A tryptophan on one of the target's strands is the landmark of this site, with a phenylalanine, a leucine and several acidic side chains around it and a helix alongside. The target is a putative RNase H-like HicB family nuclease from bacteria, and the binder is a 67-residue minibinder. All structures and binding effects here are predictions, not experimental findings.

Target sequence: MEYHFEIFEEEDGGFWAESVELKGCLSDGKTLEELKSRLEDALNLYLNEPPGSSQVFPLPDKKLDRDERYIRIPVQPNIAFALLVRHYRISRNLTLEQAQKRIGLKNRNSYVRLETPGNPTMESISLVKKAFPEINLNDCF

Starting binder: MVMEVVEILAREGYPQAVLAPGRELAREMAALGVTDPEEAARLIRPGVEEYLRKVEEYRARRERRRQ

Predicted complex (target, then binder):
Amino acid sequence: MEYHFEIFEEEDGGFWAESVELKGCLSDGKTLEELKSRLEDALNLYLNEPPGSSQVFPLPDKKLDRDERYIRIPVQPNIAFALLVRHYRISRNLTLEQAQKRIGLKNRNSYVRLETPGNPTMESISLVKKAFPEINLNDCF
Amino acid sequence: MVMEVVEILAREGYPQAVLAPGRELAREMAALGVTDPEEAARLIRPGVEEYLRKVEEYRARRERRRQ
Repeated sequence: MEYHFEIFEEEDGGFWAESVELKGCLSDGKTLEELKSRLEDALNLYLNEPPGSSQVFPLPDKKLDRDERYIRIPVQPNIAFALLVRHYRISRNLTLEQAQKRIGLKNRNSYVRLETPGNPTMESISLVKKAFPEINLNDCF
Repeated sequence: MVMEVVEILAREGYPQAVLAPGRELAREMAALGVTDPEEAARLIRPGVEEYLRKVEEYRARRERRRQ
């Protein structure tokens, strides 16, 4: 999962970039290498929602992959997984409790942890994939 | 303590654009031995505000070039 950033080069040789999909996700750097590192930090922080958040982010616009104006910055797999789980719960208009019961979890907090960036078990990932077959787990990597 | 400071900044209404720089400043406060997230947030707030002004300035220049 990679989001797209438009680079703005300063006259003094510095750089800025802001995400096309994620308004306000931006950073600067003195070099392109520093910029890319800072953009990964900004992107991961931007997408790191607290437990129980109902915020739904737009998915990356893959049509921009071939546009040379943009660089692609990767999302960490644990953040990408949590984002996809929340995205598909909300796309189906499910409450946290309804999603918990659909997946077969014992309590609501166990479900909330799946929508929170973390380290889900392989068993939990399997339950999520069974309940939401539209999730492409390869998009997390 | 560092992520608690980021949460304080977000709760105070700072835009997403300054939360990553705020995290960097909070890490600096932790390295200096500051352990109270409310104190760290207070100490870094001027630096967060300076970065915010810098963001606004870059956005204004970017908008002028597009016109």

The tryptophan is target W16, and the binder's third helix lays Y51, K54, V55 and Y58 against it. Arginines farther along pair with target E6, E10 and E18. A binder loop meets target G24, L26 and Y46, while the binder's second helix faces target D41 and A42. Each design mutates the incumbent, the best binder so far, and is compared with it.

The first design carries E28Q, at a second-helix position with no lasting target contact. For this variant, predicted affinity declines sharply. The binder can no longer be placed reliably on the target, and the contacts do not explain why.

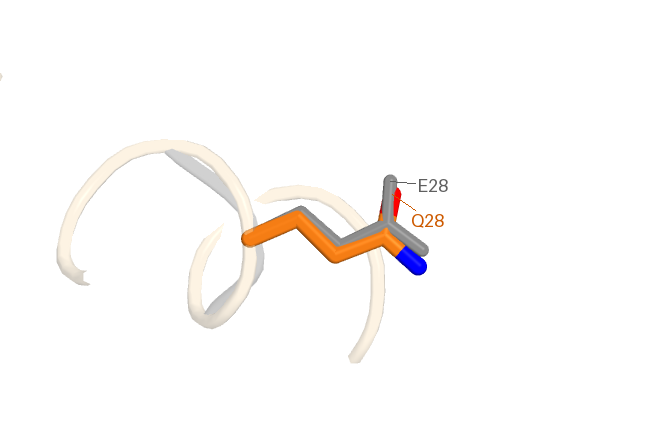
E28Q overlaid on the earlier pose, with the old side chain gray and the new one orange; target residues, blue in close-ups, are too distant to be drawn. Throughout, dashed lines are the polar contacts of just the one model drawn; only those that persist from model to model count as bonds in the text.

A17H changes a loop alanine that touches target L26 and shares a backbone hydrogen bond with target G24. With it, the binder is predicted to bind far less tightly. No dependable binding mode emerges, perhaps because a ring does not fit where the two backbones come so close.

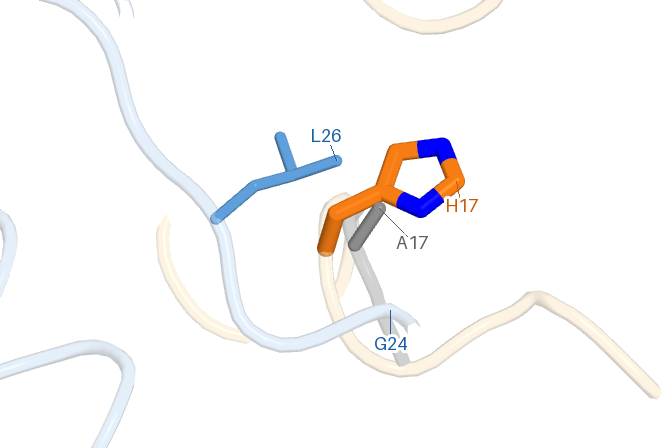
A17H overlaid on the earlier pose, with target G24 and L26.

R23Y/K54F puts aromatic rings in place of an arginine paired with target D41 and a lysine resting on target W16. The binder likely ranks far below the incumbent. Its placement is uncertain, and the loss cannot be assigned to either mutation.

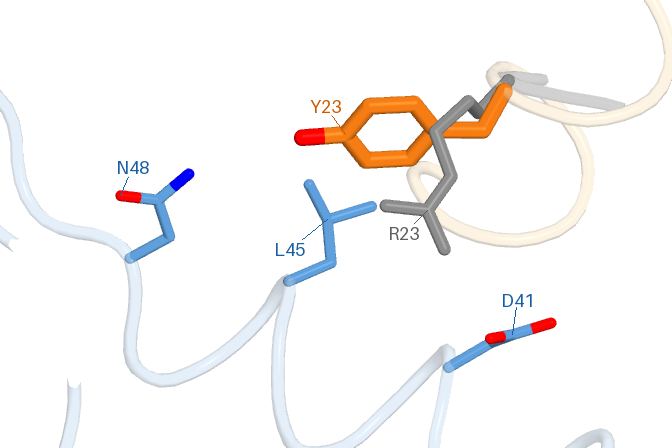
R23Y overlaid on the earlier pose, with target D41, L45 and N48.

R61S shortens a third-helix residue that forms a salt bridge with target E10. Computed affinity falls steeply, and the complex has no well-defined arrangement. Serine has neither the charge nor the reach of arginine, which suggests that this bridge matters.

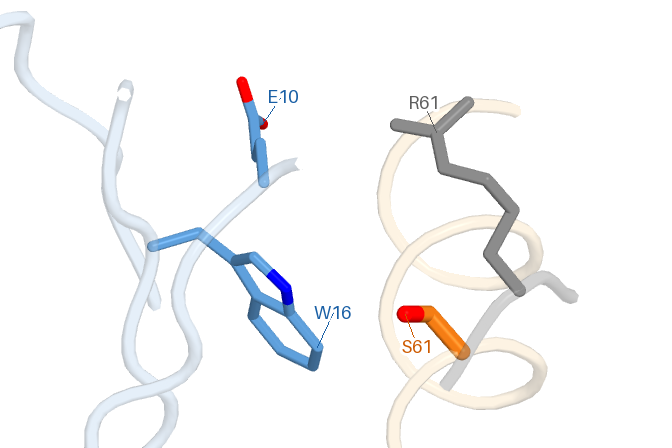
R61S with target E10 and W16.

A17K/A20K replaces the loop alanine beside target G24 and L26 and a second-helix alanine that sits against target A42. The binder is expected to bind much less tightly, and it finds no settled position. Long, charged side chains may crowd these close contacts, though the two effects cannot be separated.

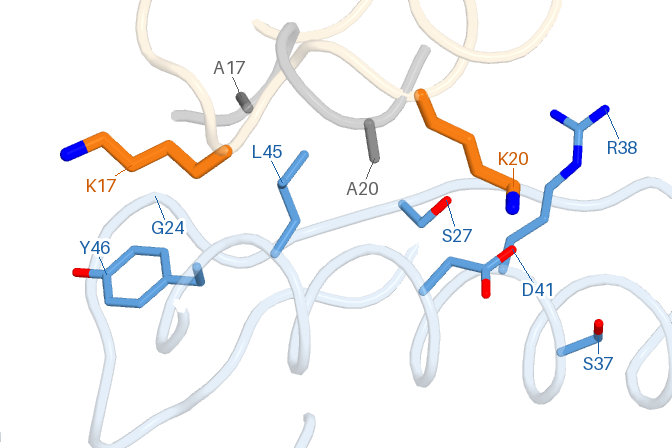
A17K/A20K overlaid on the earlier pose, with target residues including G24, R38, D41 and Y46.

K54N changes only the lysine lying against target W16. The design likely ranks well below the incumbent, with no trustworthy bound structure. Asparagine probably cannot replace the long hydrocarbon stem that lysine offers the indole ring.

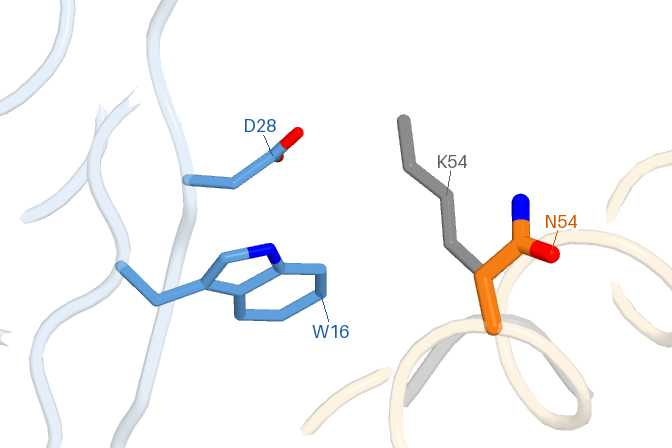
K54N overlaid on the earlier pose, with target W16 and D28.

E24D/Y58W shortens a glutamate near the like-charged target D41 and enlarges the aromatic residue on target W16. Predicted affinity improves greatly, and this design becomes the incumbent. Binder W58 spreads across target F8, W16, A17 and E18, and binder R65 gains a hydrogen bond to the backbone of target E9. Binder D24 stays near target D41. The broader ring is a plausible cause, but this pair alone cannot establish that.

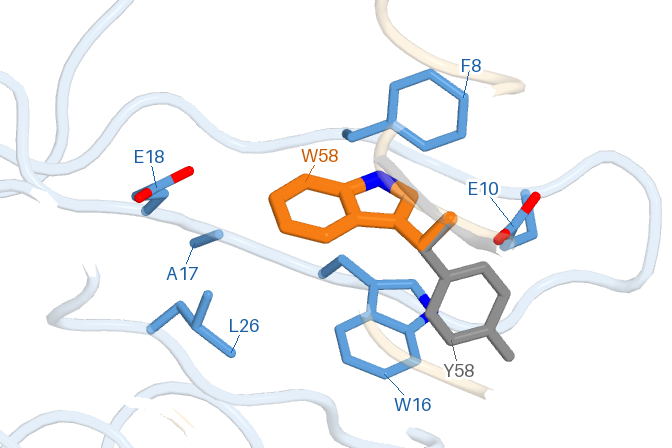
Y58W with target F8, E10, W16, A17, E18 and L26.

W58F puts a smaller ring in place of the tryptophan covering that strand patch. In the model, the binder appears to bind about as tightly, and W58 stays. Phenylalanine keeps target F8 and W16 but gives up target A17 and E18. Binder R61 now touches target F8, while binder Y51 no longer leans on target D28. Contact with both target rings may be what counts most here.

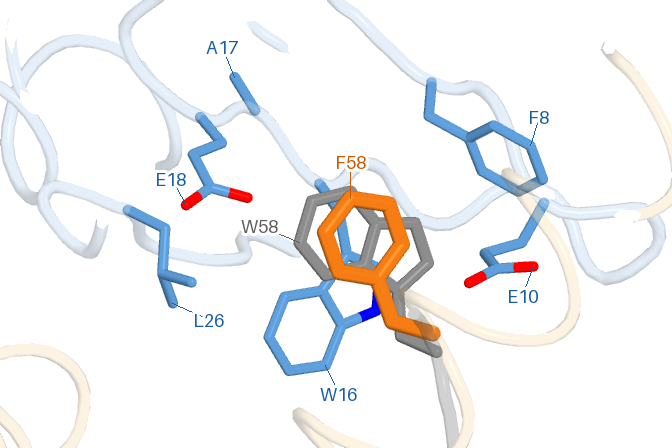
W58F with target F8, E10, W16, A17, E18 and L26.

A17G/R65D removes the loop methyl group that touches target L26 and reverses the charge of an arginine contacting target F8 and the backbone of target E9. The binder likely ranks below the incumbent. Binder G17 keeps the hydrogen bond to target G24 but loses target L26, and binder D65 makes no persistent contact. Either loss could account for the decline.

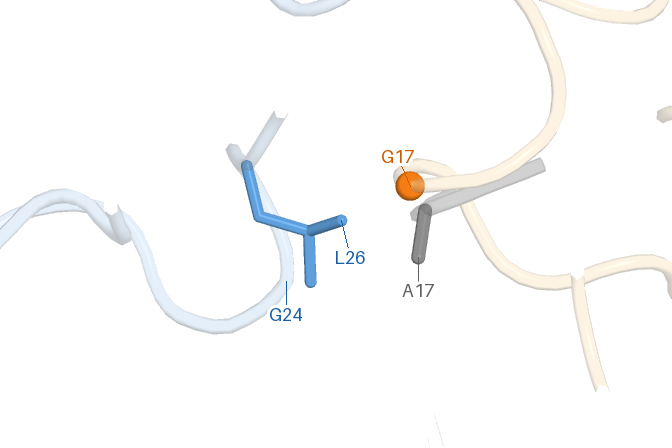
A17G with target G24 and L26.

D24E restores the original glutamate where the binder's aspartate sits near target D41. Modelled affinity improves, making this the incumbent. Binder E24 is still near target D41 but forms a salt bridge with target R38, probably thanks to its extra methylene. Binder R23 trades its salt bridge with target D41 for a hydrogen bond to that residue's backbone. Only Y58W now separates the incumbent from the start, so the earlier gain can be credited to the tryptophan.

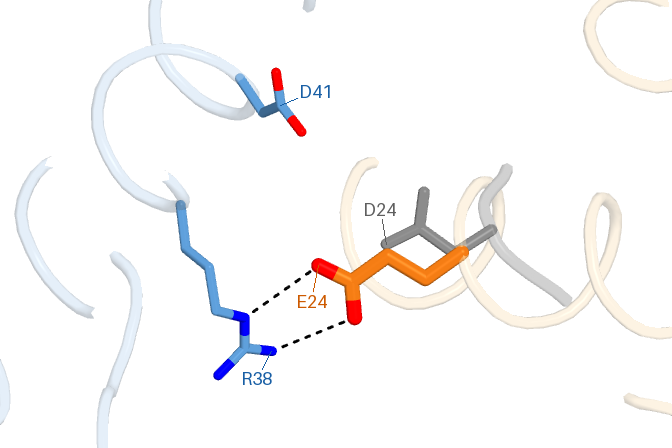
D24E with target R38 and D41.

R27L/R62E alters a second-helix arginine with no stable target contact and a third-helix arginine that lies on target F8 and pairs with target E18. The binder is predicted to bind far less tightly. Binder L27 stays out of the interface, and binder E62 keeps target F8 but loses the salt bridge. The binder also loses the R23 hydrogen bond and the contacts of W58 with target A17 and of R65 with target F8. Repulsion from target E18 is a reasonable explanation, although R62E is not tested alone.

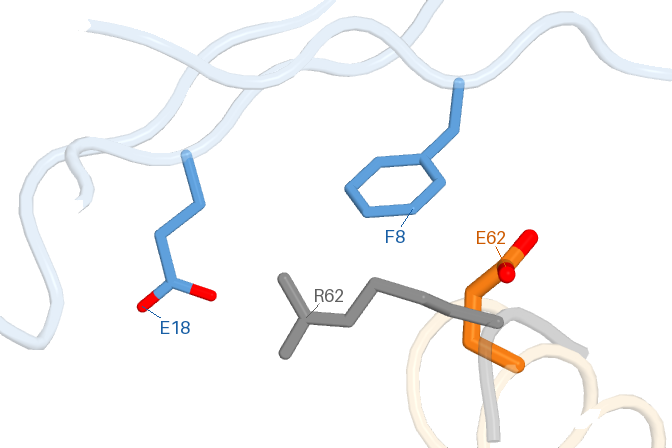
R62E with target F8 and E18.

K54L swaps the lysine on target W16 for a branched hydrophobic residue. The design likely ranks far below the incumbent, and its binding geometry is unresolved. Since asparagine also fares badly, as does the pair containing phenylalanine, the position may need both a flexible stem and a positive charge near target D28.

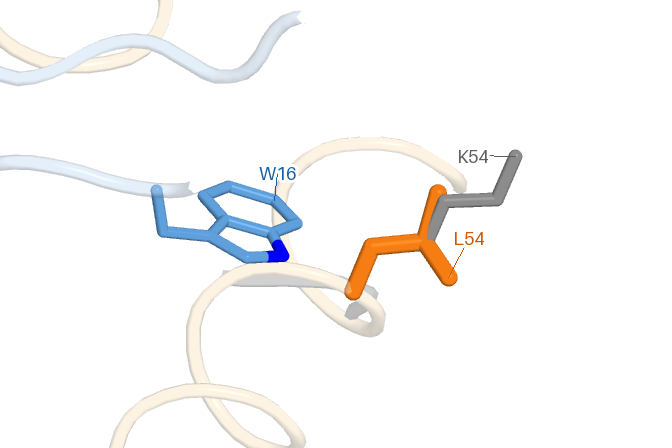
K54L overlaid on the earlier pose, with target W16.

P21R replaces a proline early in the second helix that has no regular contact with the target. Predicted affinity improves, and the mutation joins the incumbent. Binder R21 lies near the like-charged target R38, which does not explain a gain. However, binder R23 and R27 both gain salt bridges to target D41, so removing the proline may let the helix settle more favorably.

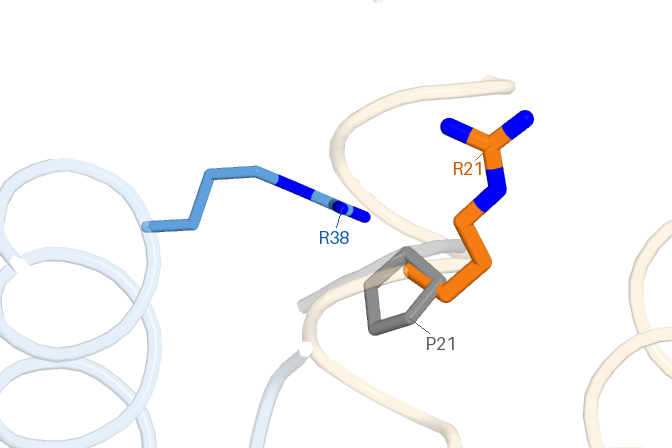
P21R with target R38.

R23Q neutralizes an arginine that touches target L45 and engages both the side chain and backbone of target D41. The binder is expected to bind about as tightly, and the incumbent keeps R23. Glutamine retains only the contact with target L45, and binder E24 is no longer close to target D41. Reduced repulsion, along with the remaining bridge from binder R27, may offset the lost bonds.

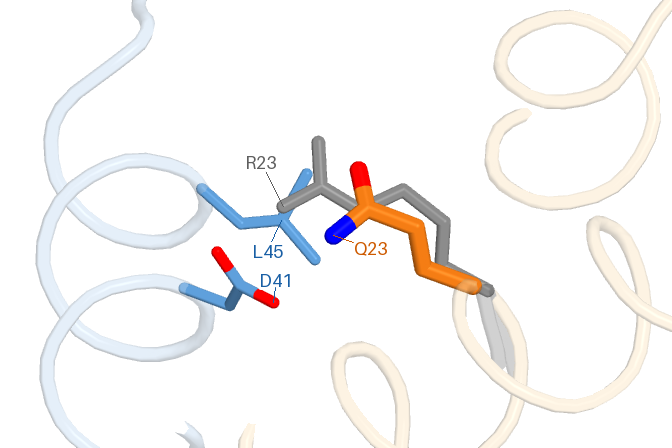
R23Q with target D41 and L45.

W58S exchanges the ring spanning target F8, W16, A17 and E18 for a small polar side chain. The binder likely ranks far below the incumbent and cannot be positioned with any certainty. Unlike the aromatic residues tried here, serine presumably leaves the target's rings uncovered.

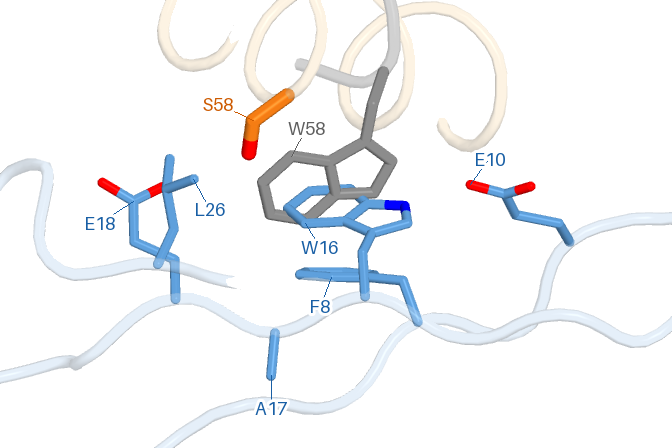
W58S with target F8, E10, W16, A17, E18 and L26.

E24S removes the carboxylate that pairs with target R38 and sits near target D41. Computed affinity declines sharply. Serine makes no consistent contact, binder W58 loses target A17 and E18, and binder R65 stops resting on target F8, although binder K54 gains a salt bridge to target D28. As aspartate also trails glutamate, reaching target R38 seems to help hold the wider interface in place.

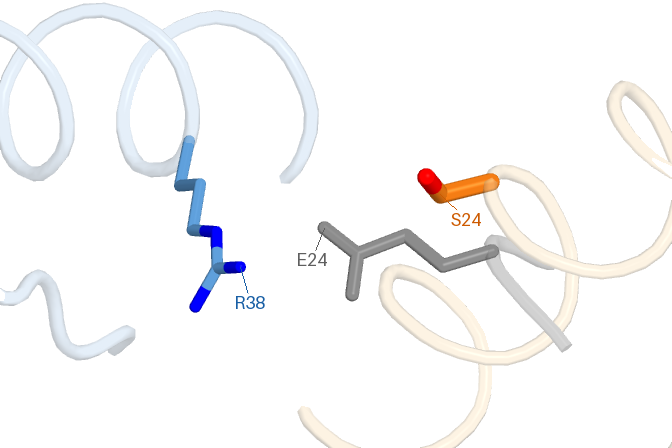
E24S with target R38.

The best design overall is P21R/Y58W, which has a confidently modelled interface and is predicted to bind far better than the start.

Final binder: MVMEVVEILAREGYPQAVLARGRELAREMAALGVTDPEEAARLIRPGVEEYLRKVEEWRARRERRRQ

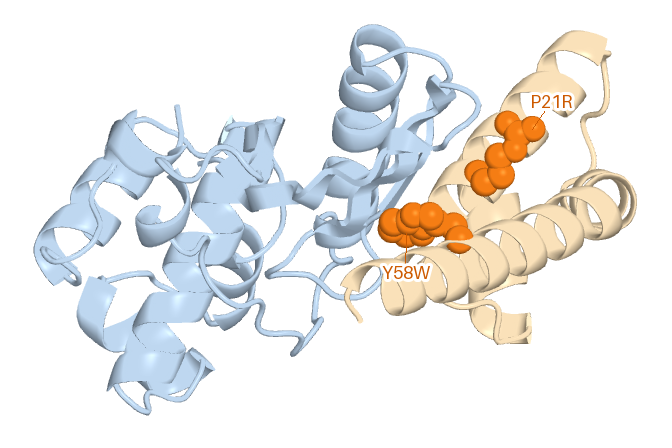
The final complex, with the target pale blue, the binder pale orange and the side chains changed by P21R/Y58W as orange spheres.

The predictions favor a binder that covers target W16 and F8 with an aromatic residue at position 58, either tryptophan or phenylalanine, supported by binder Y51, V55 and a lysine at 54. Beside this patch, they favor long positive side chains facing the acidic strands, with binder R61 at target E10, R59 and R62 at target E18, and R66 at target E6. The binder's loop does best with alanine at 17, which allows the backbone bond to target G24 while touching target L26.

On the binder's second helix, the predictions favor glutamate at 24 to reach target R38, arginine over proline at 21, and an arginine paired with target D41, with glutamine tolerated at 23. They argue against serine at binder positions 24, 58 or 61, bulk at 17, and the tested replacements of binder K54. Acidic residues at binder positions 62 and 65 and lysine at 20 also look unfavorable, though only on the evidence of paired mutations. Binder E28 is best kept, even though it makes no lasting contact with the target.